Side-chain choices for a minibinder against a FixJ family response regulator

How does a binder grip a surface that mixes oily side chains with polar and acidic ones? This site on a FixJ family two-component response regulator from Burkholderiaceae sets alanines and leucines near serine, asparagines and aspartates. A partner has to cover the nonpolar groups without leaving the polar ones cut off from water and unpaired.

Target sequence: MVWFTLVVDDDAAVRTAIAGLLNSLGWDVRLFASGSEVLRSNIISDAACLITDVRMPDVTGVELHDRIVRQGNAVPTIFITAFPTPDLRATLKKDGVVAIFEKPVDANELADCIDQILGKP

Starting minibinder, 64 residues: MSRRERQRRILERLVRYYAGDAPPEQQRRNIRIAAEIMAELNVELSRAHWARELERVAEALARQ

Modelled complex:
């Protein structure tokens, strides 16, 4: 079965653009507007990668990642943020965190990162 | 791989995925969709810039 990526961002334009890029690279994508939706979905263990906004109303991207790891899933995670903070930089030491991108996201750098993590589908 | 080479590959994938084998008028419309993706992710350059780049790539692919 082909693996898919999860894209979580409460900004629909960003979410859609990231999905469009990933689809063109050959990846199936599942879109979520919130971390709560992801946690309710029960699909995390099947995901090849998580791409998540950091600041979201209910569950932050960092909290989402932490819960996924506590569930025993080491899903490679890329954070995207409009507001990078020193505390966020520490998340690069967490298990499974691959990268942090500041918005606006450079499509070339994101695609390169995905290729390095996942290879080609 | 250079940054320019990497960008060309991404643009080729977008063209193949969105424009595909569509008729010329539909290809132009579909290229605008791909241009919106690039412009949303790389806000420093306009949709017109990305549309022009994608059209150049589509023309190059058609010659292969």
């Amino acid at each position: 079965m082909v693996w898919f990526t999860l894209v979580v961002d409460d900004d629909a334009a960003v979410r859609t653009a990231i999905a469009g890029l990933l689809n063109s690279l050959g990846w199936d994508v599942r879109l979520f507007a919130s971390g709560s939706e992801v946690l309710r979905s029960n699909i995390i263990s099947d995901a090849a990668c998580l791409i998540t906004d950091v600041r979201m109303p209910d569950v932050t991207g960092v909290e989402l990642h932490d819960r996924i790891v506590r569930q025993g899933n080491a899903v490679p995670t890329i954070f995207i943020t409009a507001f990078p903070t020193p505390d966020l930089r520490a998340t690069l030491k967490k298990d499974g965190v691959v990268a942090i991108f500041e918005k606006p996201v450079d499509a070339n750098e994101l695609a390169d990162c995905i290729d390095q993590i996942l290879g080609k589908p | 791989m250079s940054r320019r080479e990497r960008q060309r590959r991404i643009l080729e994938r977008l063209v193949r995925y969105y424009a595909g084998d569509a008729p010329p008028e539909q290809q132009r419309r579909n290229i605008r969709i791909a241009a919106e993706i690039m412009a949303e992710l790389n806000v420093e350059l306009s949709r017109a810039h990305w549309a022009r780049e994608l059209e150049r790539v589509a023309e190059a692919l058609a010659r292969q």

All structures and outcomes here come from computation, and none has been measured in an experiment. Each design is made from the current lead, the best so far, and compared with it. Target residues are always called such, and all others belong to the binder.

1. I10 sits in the first helix, and its contacts are unknown because the starting binder cannot be placed reliably on the target. Should I10Q be avoided? Yes, predicted binding drops. The variant has no reliable placement either, so contacts cannot explain the drop, though a polar amide may be a poor substitute for a hydrocarbon here.

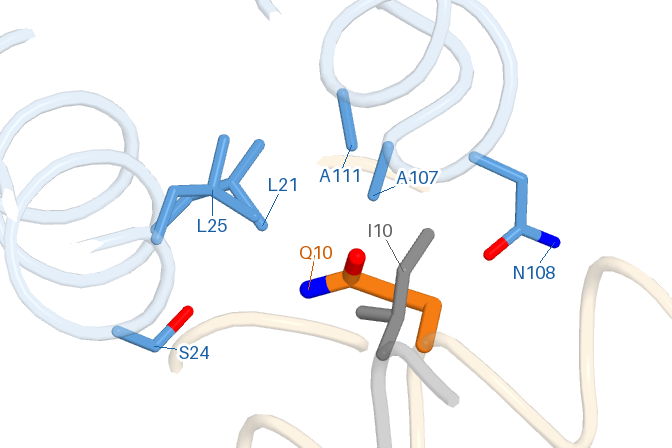
I10Q near target L21, L25, A107 and N108, with the old side chain in gray, the new one in orange and target residues in blue. The close-ups each come from a single predicted structure, whose polar contacts are dashed; a bond that most other predictions lack is treated as absent in the text.

2. Q7, also in the first helix, has no assignable partners in the starting binder. Does the Q7R variant bind more tightly or more loosely than the current lead? Neither; it is predicted to bind about as well. Its placement remains uncertain, and the added positive charge brings no evident benefit, so Q7 stays.

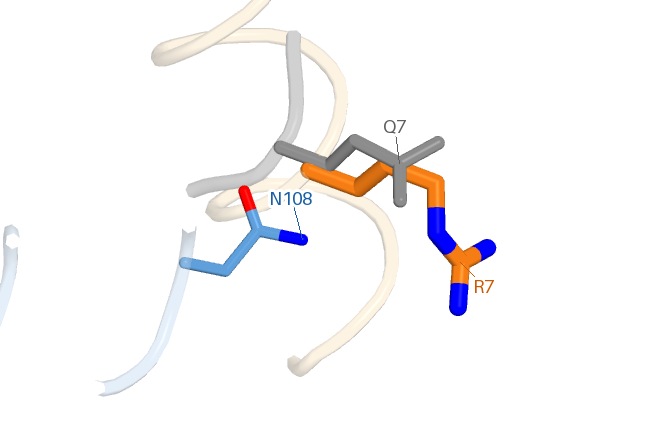
Q7R beside target N108.

3. E40 lies in the second helix, its contacts likewise unresolved. Is the interaction with the target likely to be reinforced by E40D? No, it is predicted to be undermined. Aspartate keeps the charge on a side chain one carbon shorter and is less suited to helices. Either difference might matter, but there is no dependable structure to show which.

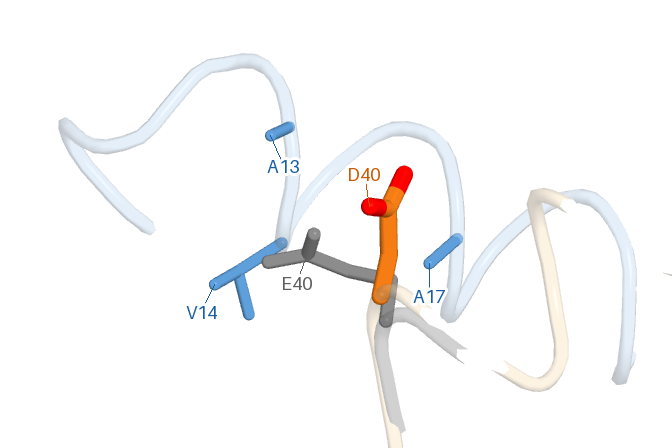
E40D with target A13, V14 and A17.

4. Y17 is an aromatic residue of the first helix, with no established partners in the current lead. Can the Y17L variant out-bind that lead? No, it falls short in the predictions. The binding geometry is still unsettled, so it is only a guess that the broad ring or its hydroxyl offers something leucine lacks.

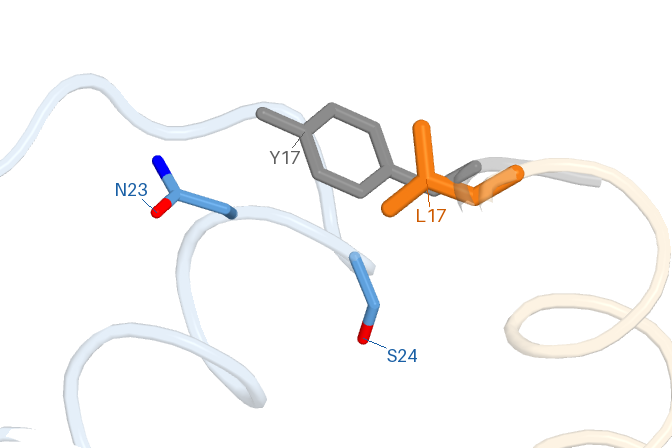
Y17L next to target N23 and S24.

5. Q64 ends the chain in a loop, with no known contacts. Imagine a binder that differs from the current lead only by Q64R: how would its affinity compare? Predicted affinity is roughly unchanged. The complex remains poorly defined, and the chain end may simply matter little to binding. The starting binder is still the lead.

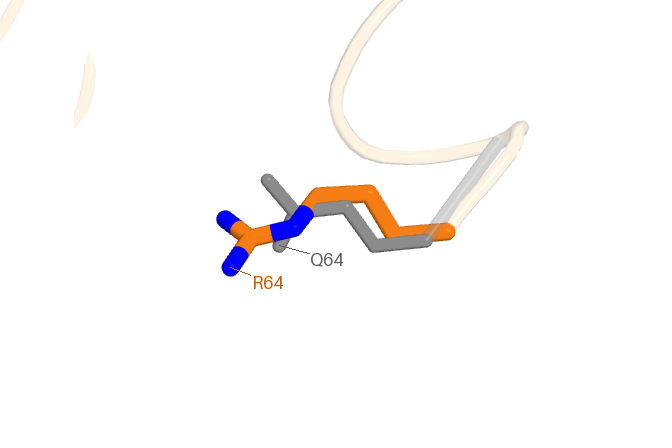
Q64R, with no target residue close enough to be drawn.

6. R13 puts a long, charged side chain on the first helix, and its partners are also undetermined. Will R13A let the binder engage the target more strongly? Yes, far more strongly, by prediction. The binder now takes a well-defined position, with A13 resting against target S24. Arginine probably crowds a spot where a methyl group lets the helix settle close. R13A is carried forward.

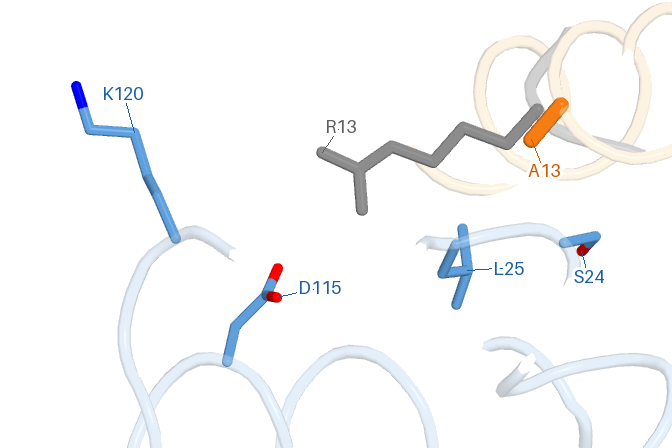
R13A with target S24, L25, D115 and K120.

7. In the second helix, I37 lies against target A17, G20 and L21, while M38 touches target A107. Should I37W/M38I be avoided? Yes, predicted binding drops sharply, and the binder loses its defined position. Tryptophan may be too bulky for so close an approach, or isoleucine may fit poorly where flexible methionine sits. The two effects cannot be separated.

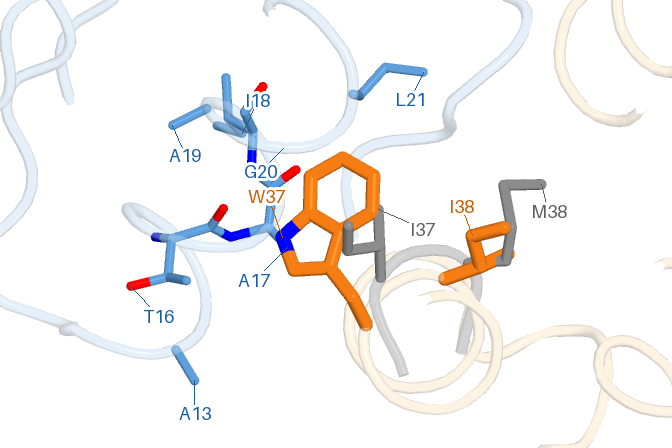
I37W/M38I laid onto the earlier design's pose, near target A17, G20 and L21.

8. R9, in the first helix, makes no lasting contact with the target. Does the R9Q variant bind more tightly or more loosely than the current lead? Far more tightly, according to the prediction. Q9 packs against target L25, and I10 and A13 now reach that leucine too. A shorter, neutral side chain plausibly sits more easily beside this nonpolar group and lets its neighbors close in. The current lead becomes R9Q/R13A.

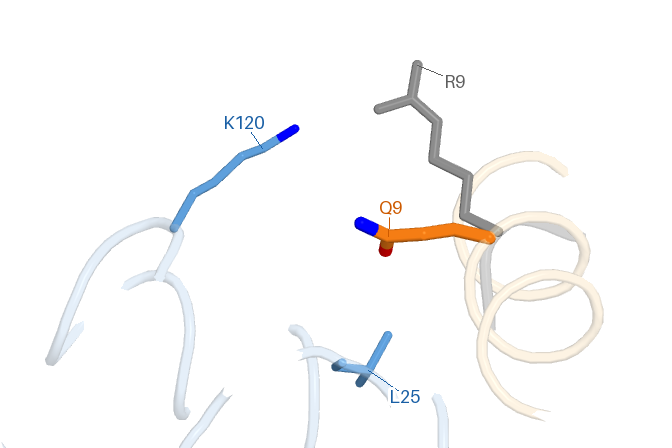
R9Q with target L25 and K120.

9. In this lead, I37 of the second helix covers target A17 and G20. Is the interaction likely to be reinforced by I37M? No, it is expected to weaken. M37 touches the same residues, but nearby L41 loses its packing against target I18 and its backbone hydrogen bond with target A107. The longer methionine may nudge the adjoining loop out of place.

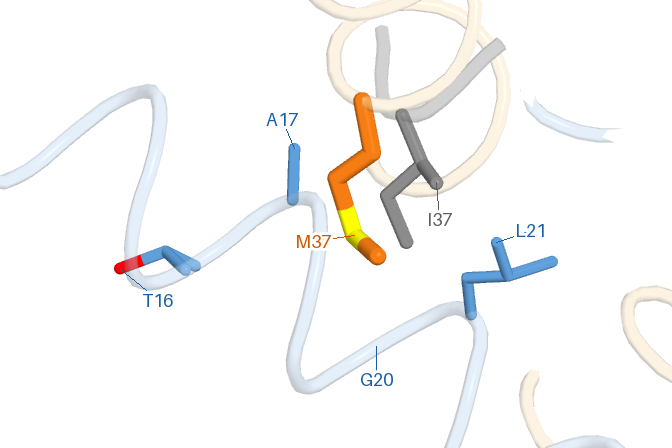
I37M facing target T16, A17, G20 and L21.

10. L41, in the loop after the second helix, nestles among target A17, I18, L21 and A107, and forms a backbone-to-backbone hydrogen bond with that last residue. Can the L41V variant out-bind the current lead? No, its predicted binding falls far short. V41 touches only target A17 and A107, its hydrogen bond is gone, and Q9, I10 and A13 all leave target L25. New packing of I37 against target L21 and a hydrogen bond from N42 to the backbone of target A107 do not compensate. Valine seems too short to fill this space.

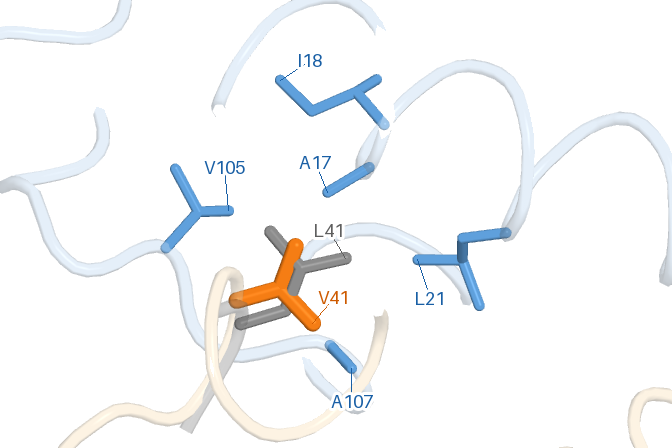
L41V among target A17, I18, L21 and A107.

11. Return to I37, which rests on target A17 and G20, and imagine a binder that differs from the current lead only by I37S. How would its affinity compare? Computed affinity is much lower. S37 keeps only target A17, and L41 again loses target I18 and the hydrogen bond with target A107. Small, polar serine probably offers too little nonpolar surface. Alongside methionine, it suggests that both shape and hydrophobicity count here.

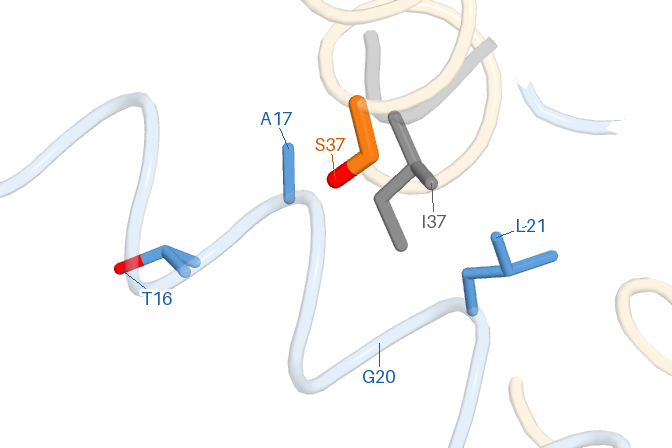
I37S facing target T16, A17, G20 and L21.

12. R3, early in the first helix, forms a salt bridge with target D106 and meets target N108 through packing and a backbone hydrogen bond. Will R3K let the binder engage the target more strongly? No, modelled binding is far weaker. K3 retains only the hydrogen bond, while Q9 and I10 lose target L25 and L41 loses target I18. Positive charge alone appears insufficient, perhaps because lysine lacks arginine's reach and flat guanidinium group.

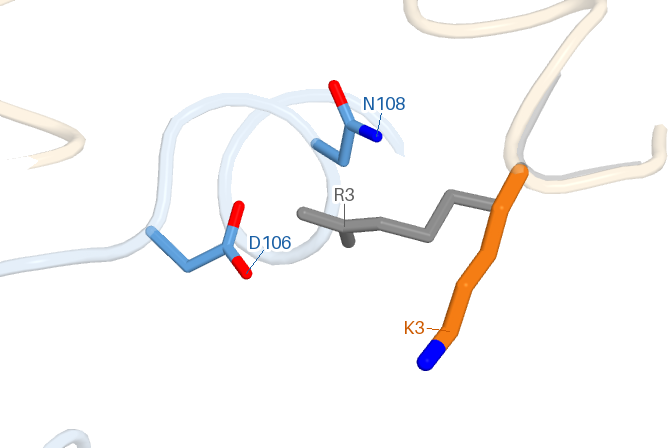
R3K beside target D106 and N108.

13. A13 in the first helix is tucked against target S24 and L25. Should A13N be avoided? Yes, predicted binding drops steeply. N13 touches only target S24. Although I10 picks up target A111, both it and Q9 part from target L25, and L41 parts from target I18. Like arginine, asparagine is larger and more polar than alanine, and it may prop the helix away from the surface.

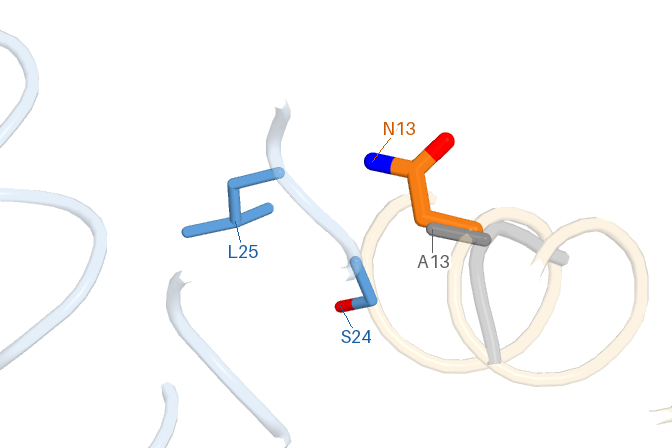
A13N against target S24 and L25.

14. R6, in the first helix, lies along target N108, A111 and D112 and forms salt bridges with target D112 and D115. A13 touches target S24 and L25. Does the R6T/A13M variant bind more tightly or more loosely than the current lead? Far more loosely, by prediction, and no trustworthy placement remains. Threonine cannot form those salt bridges, and methionine may crowd position 13, but neither replacement is tested alone.

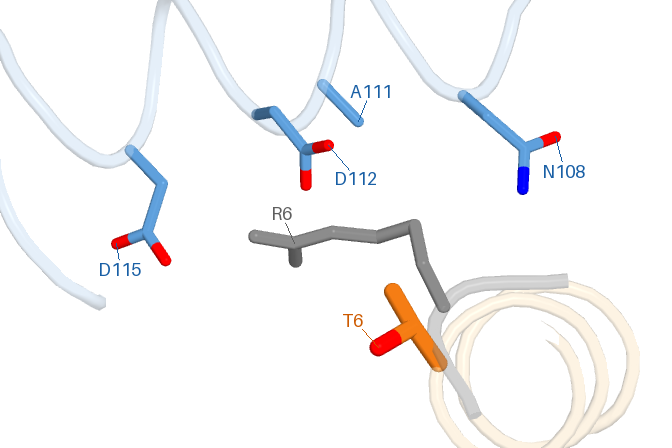
R6T laid onto the earlier design's pose, with target N108, A111, D112 and D115.

15. I37 contacts target A17 and G20, while the loop residue N42 only grazes target V105 and D106. Is the interaction likely to be reinforced by I37V/N42S? Yes, it is predicted to be reinforced. V37 keeps isoleucine's partners and adds target L21. S42 brushes target P104 and V105, and V43 loses its contact with target P104. Valine's compact, branched shape may suit this close approach, although the gain belongs to the pair. Both replacements enter the current lead.

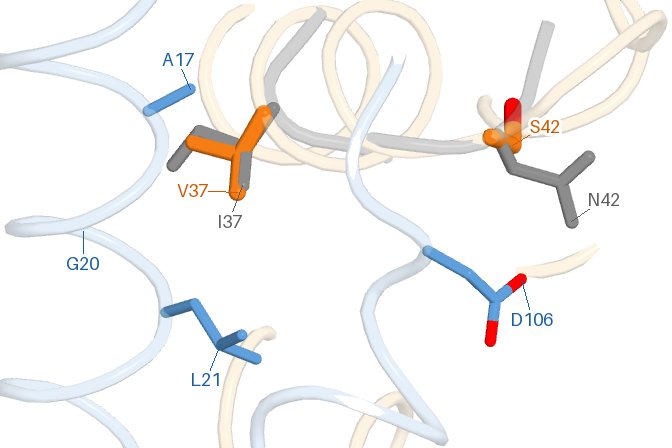
I37V/N42S with target A17, G20, L21 and D106.

16. I10 now reaches from the first helix to target L21, L25, A107 and N108. Can the I10F variant out-bind the current lead? No, it falls far short in the computed comparison, and its position on the target becomes uncertain. A rigid ring is probably too large for this space. Together with the glutamine result, this suggests a need for a nonpolar side chain of moderate size.

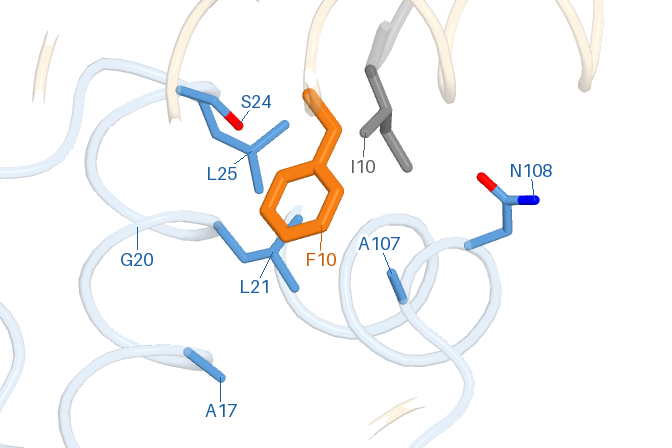
I10F among target L21, S24, L25, A107 and N108.

17. In the first helix, I10 meets target L21, L25, A107 and N108, and A13 meets target S24 and L25. If a binder differs from the current lead only by I10L/A13Y, how does its affinity compare? Predicted affinity is much lower, and contacts can no longer be assigned. A clash from tyrosine would fit the other results at position 13, but leucine's different branching could also contribute.

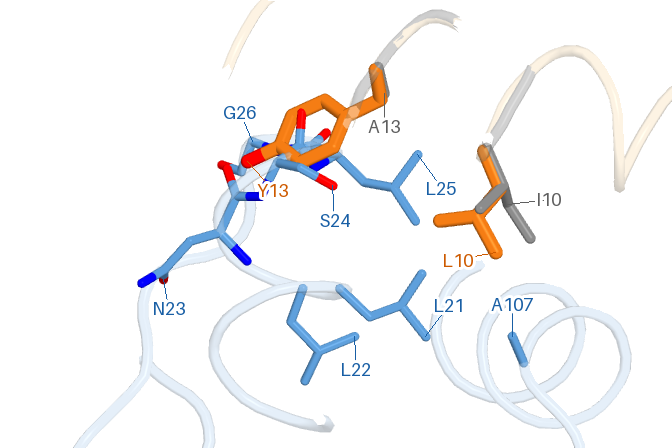
I10L/A13Y laid onto the earlier design's pose, near target L21, S24, L25 and A107.

The best design overall is R9Q/R13A/I37V/N42S, from design 15. It ranks far above the starting binder in predicted binding, and its interface is modelled with confidence.

Final sequence: MSRRERQRQILEALVRYYAGDAPPEQQRRNIRIAAEVMAELSVELSRAHWARELERVAEALARQ

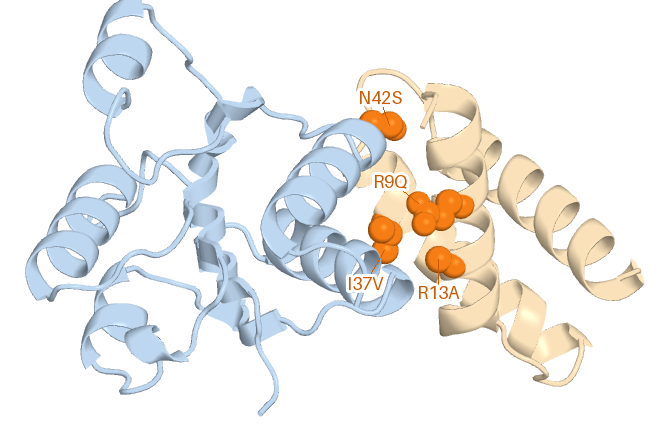
The whole final complex, with the target in pale blue, the binder in pale orange and the side chains that differ from the start as orange spheres.

What does this target want from a binder? The predictions favor a closely fitted nonpolar center. Isoleucine at position 10 spans target L21, L25 and A107. Leucine at 41 reaches target A17, I18 and L21 while its backbone bonds to target A107. Position 37 suits a compact, branched hydrophobic residue, valine or isoleucine, over target A17 and G20. Beside target S24 and L25, the favored choices are tiny alanine at 13 and neutral glutamine at 9, each giving a large predicted gain as a single replacement.

Around that center, the predictions favor arginine at 3 for target D106. Arginine at 6 pairs with target D112 and D115, though its value is not tested alone. Y17, against target N23 and S24, and E40, against target A13, V14 and A17, both outrank their replacements in the starting binder, even though E40 ends up near the like charge of target D11.

The predictions argue against larger residues at 13, arginine at 9, lysine at 3, glutamine or phenylalanine at 10, methionine or serine at 37, and shortening L41 to valine. Keeping the charge or the hydrophobicity is not enough on this surface, where a poorly matched shape can cost modelled contacts well beyond the replaced residue.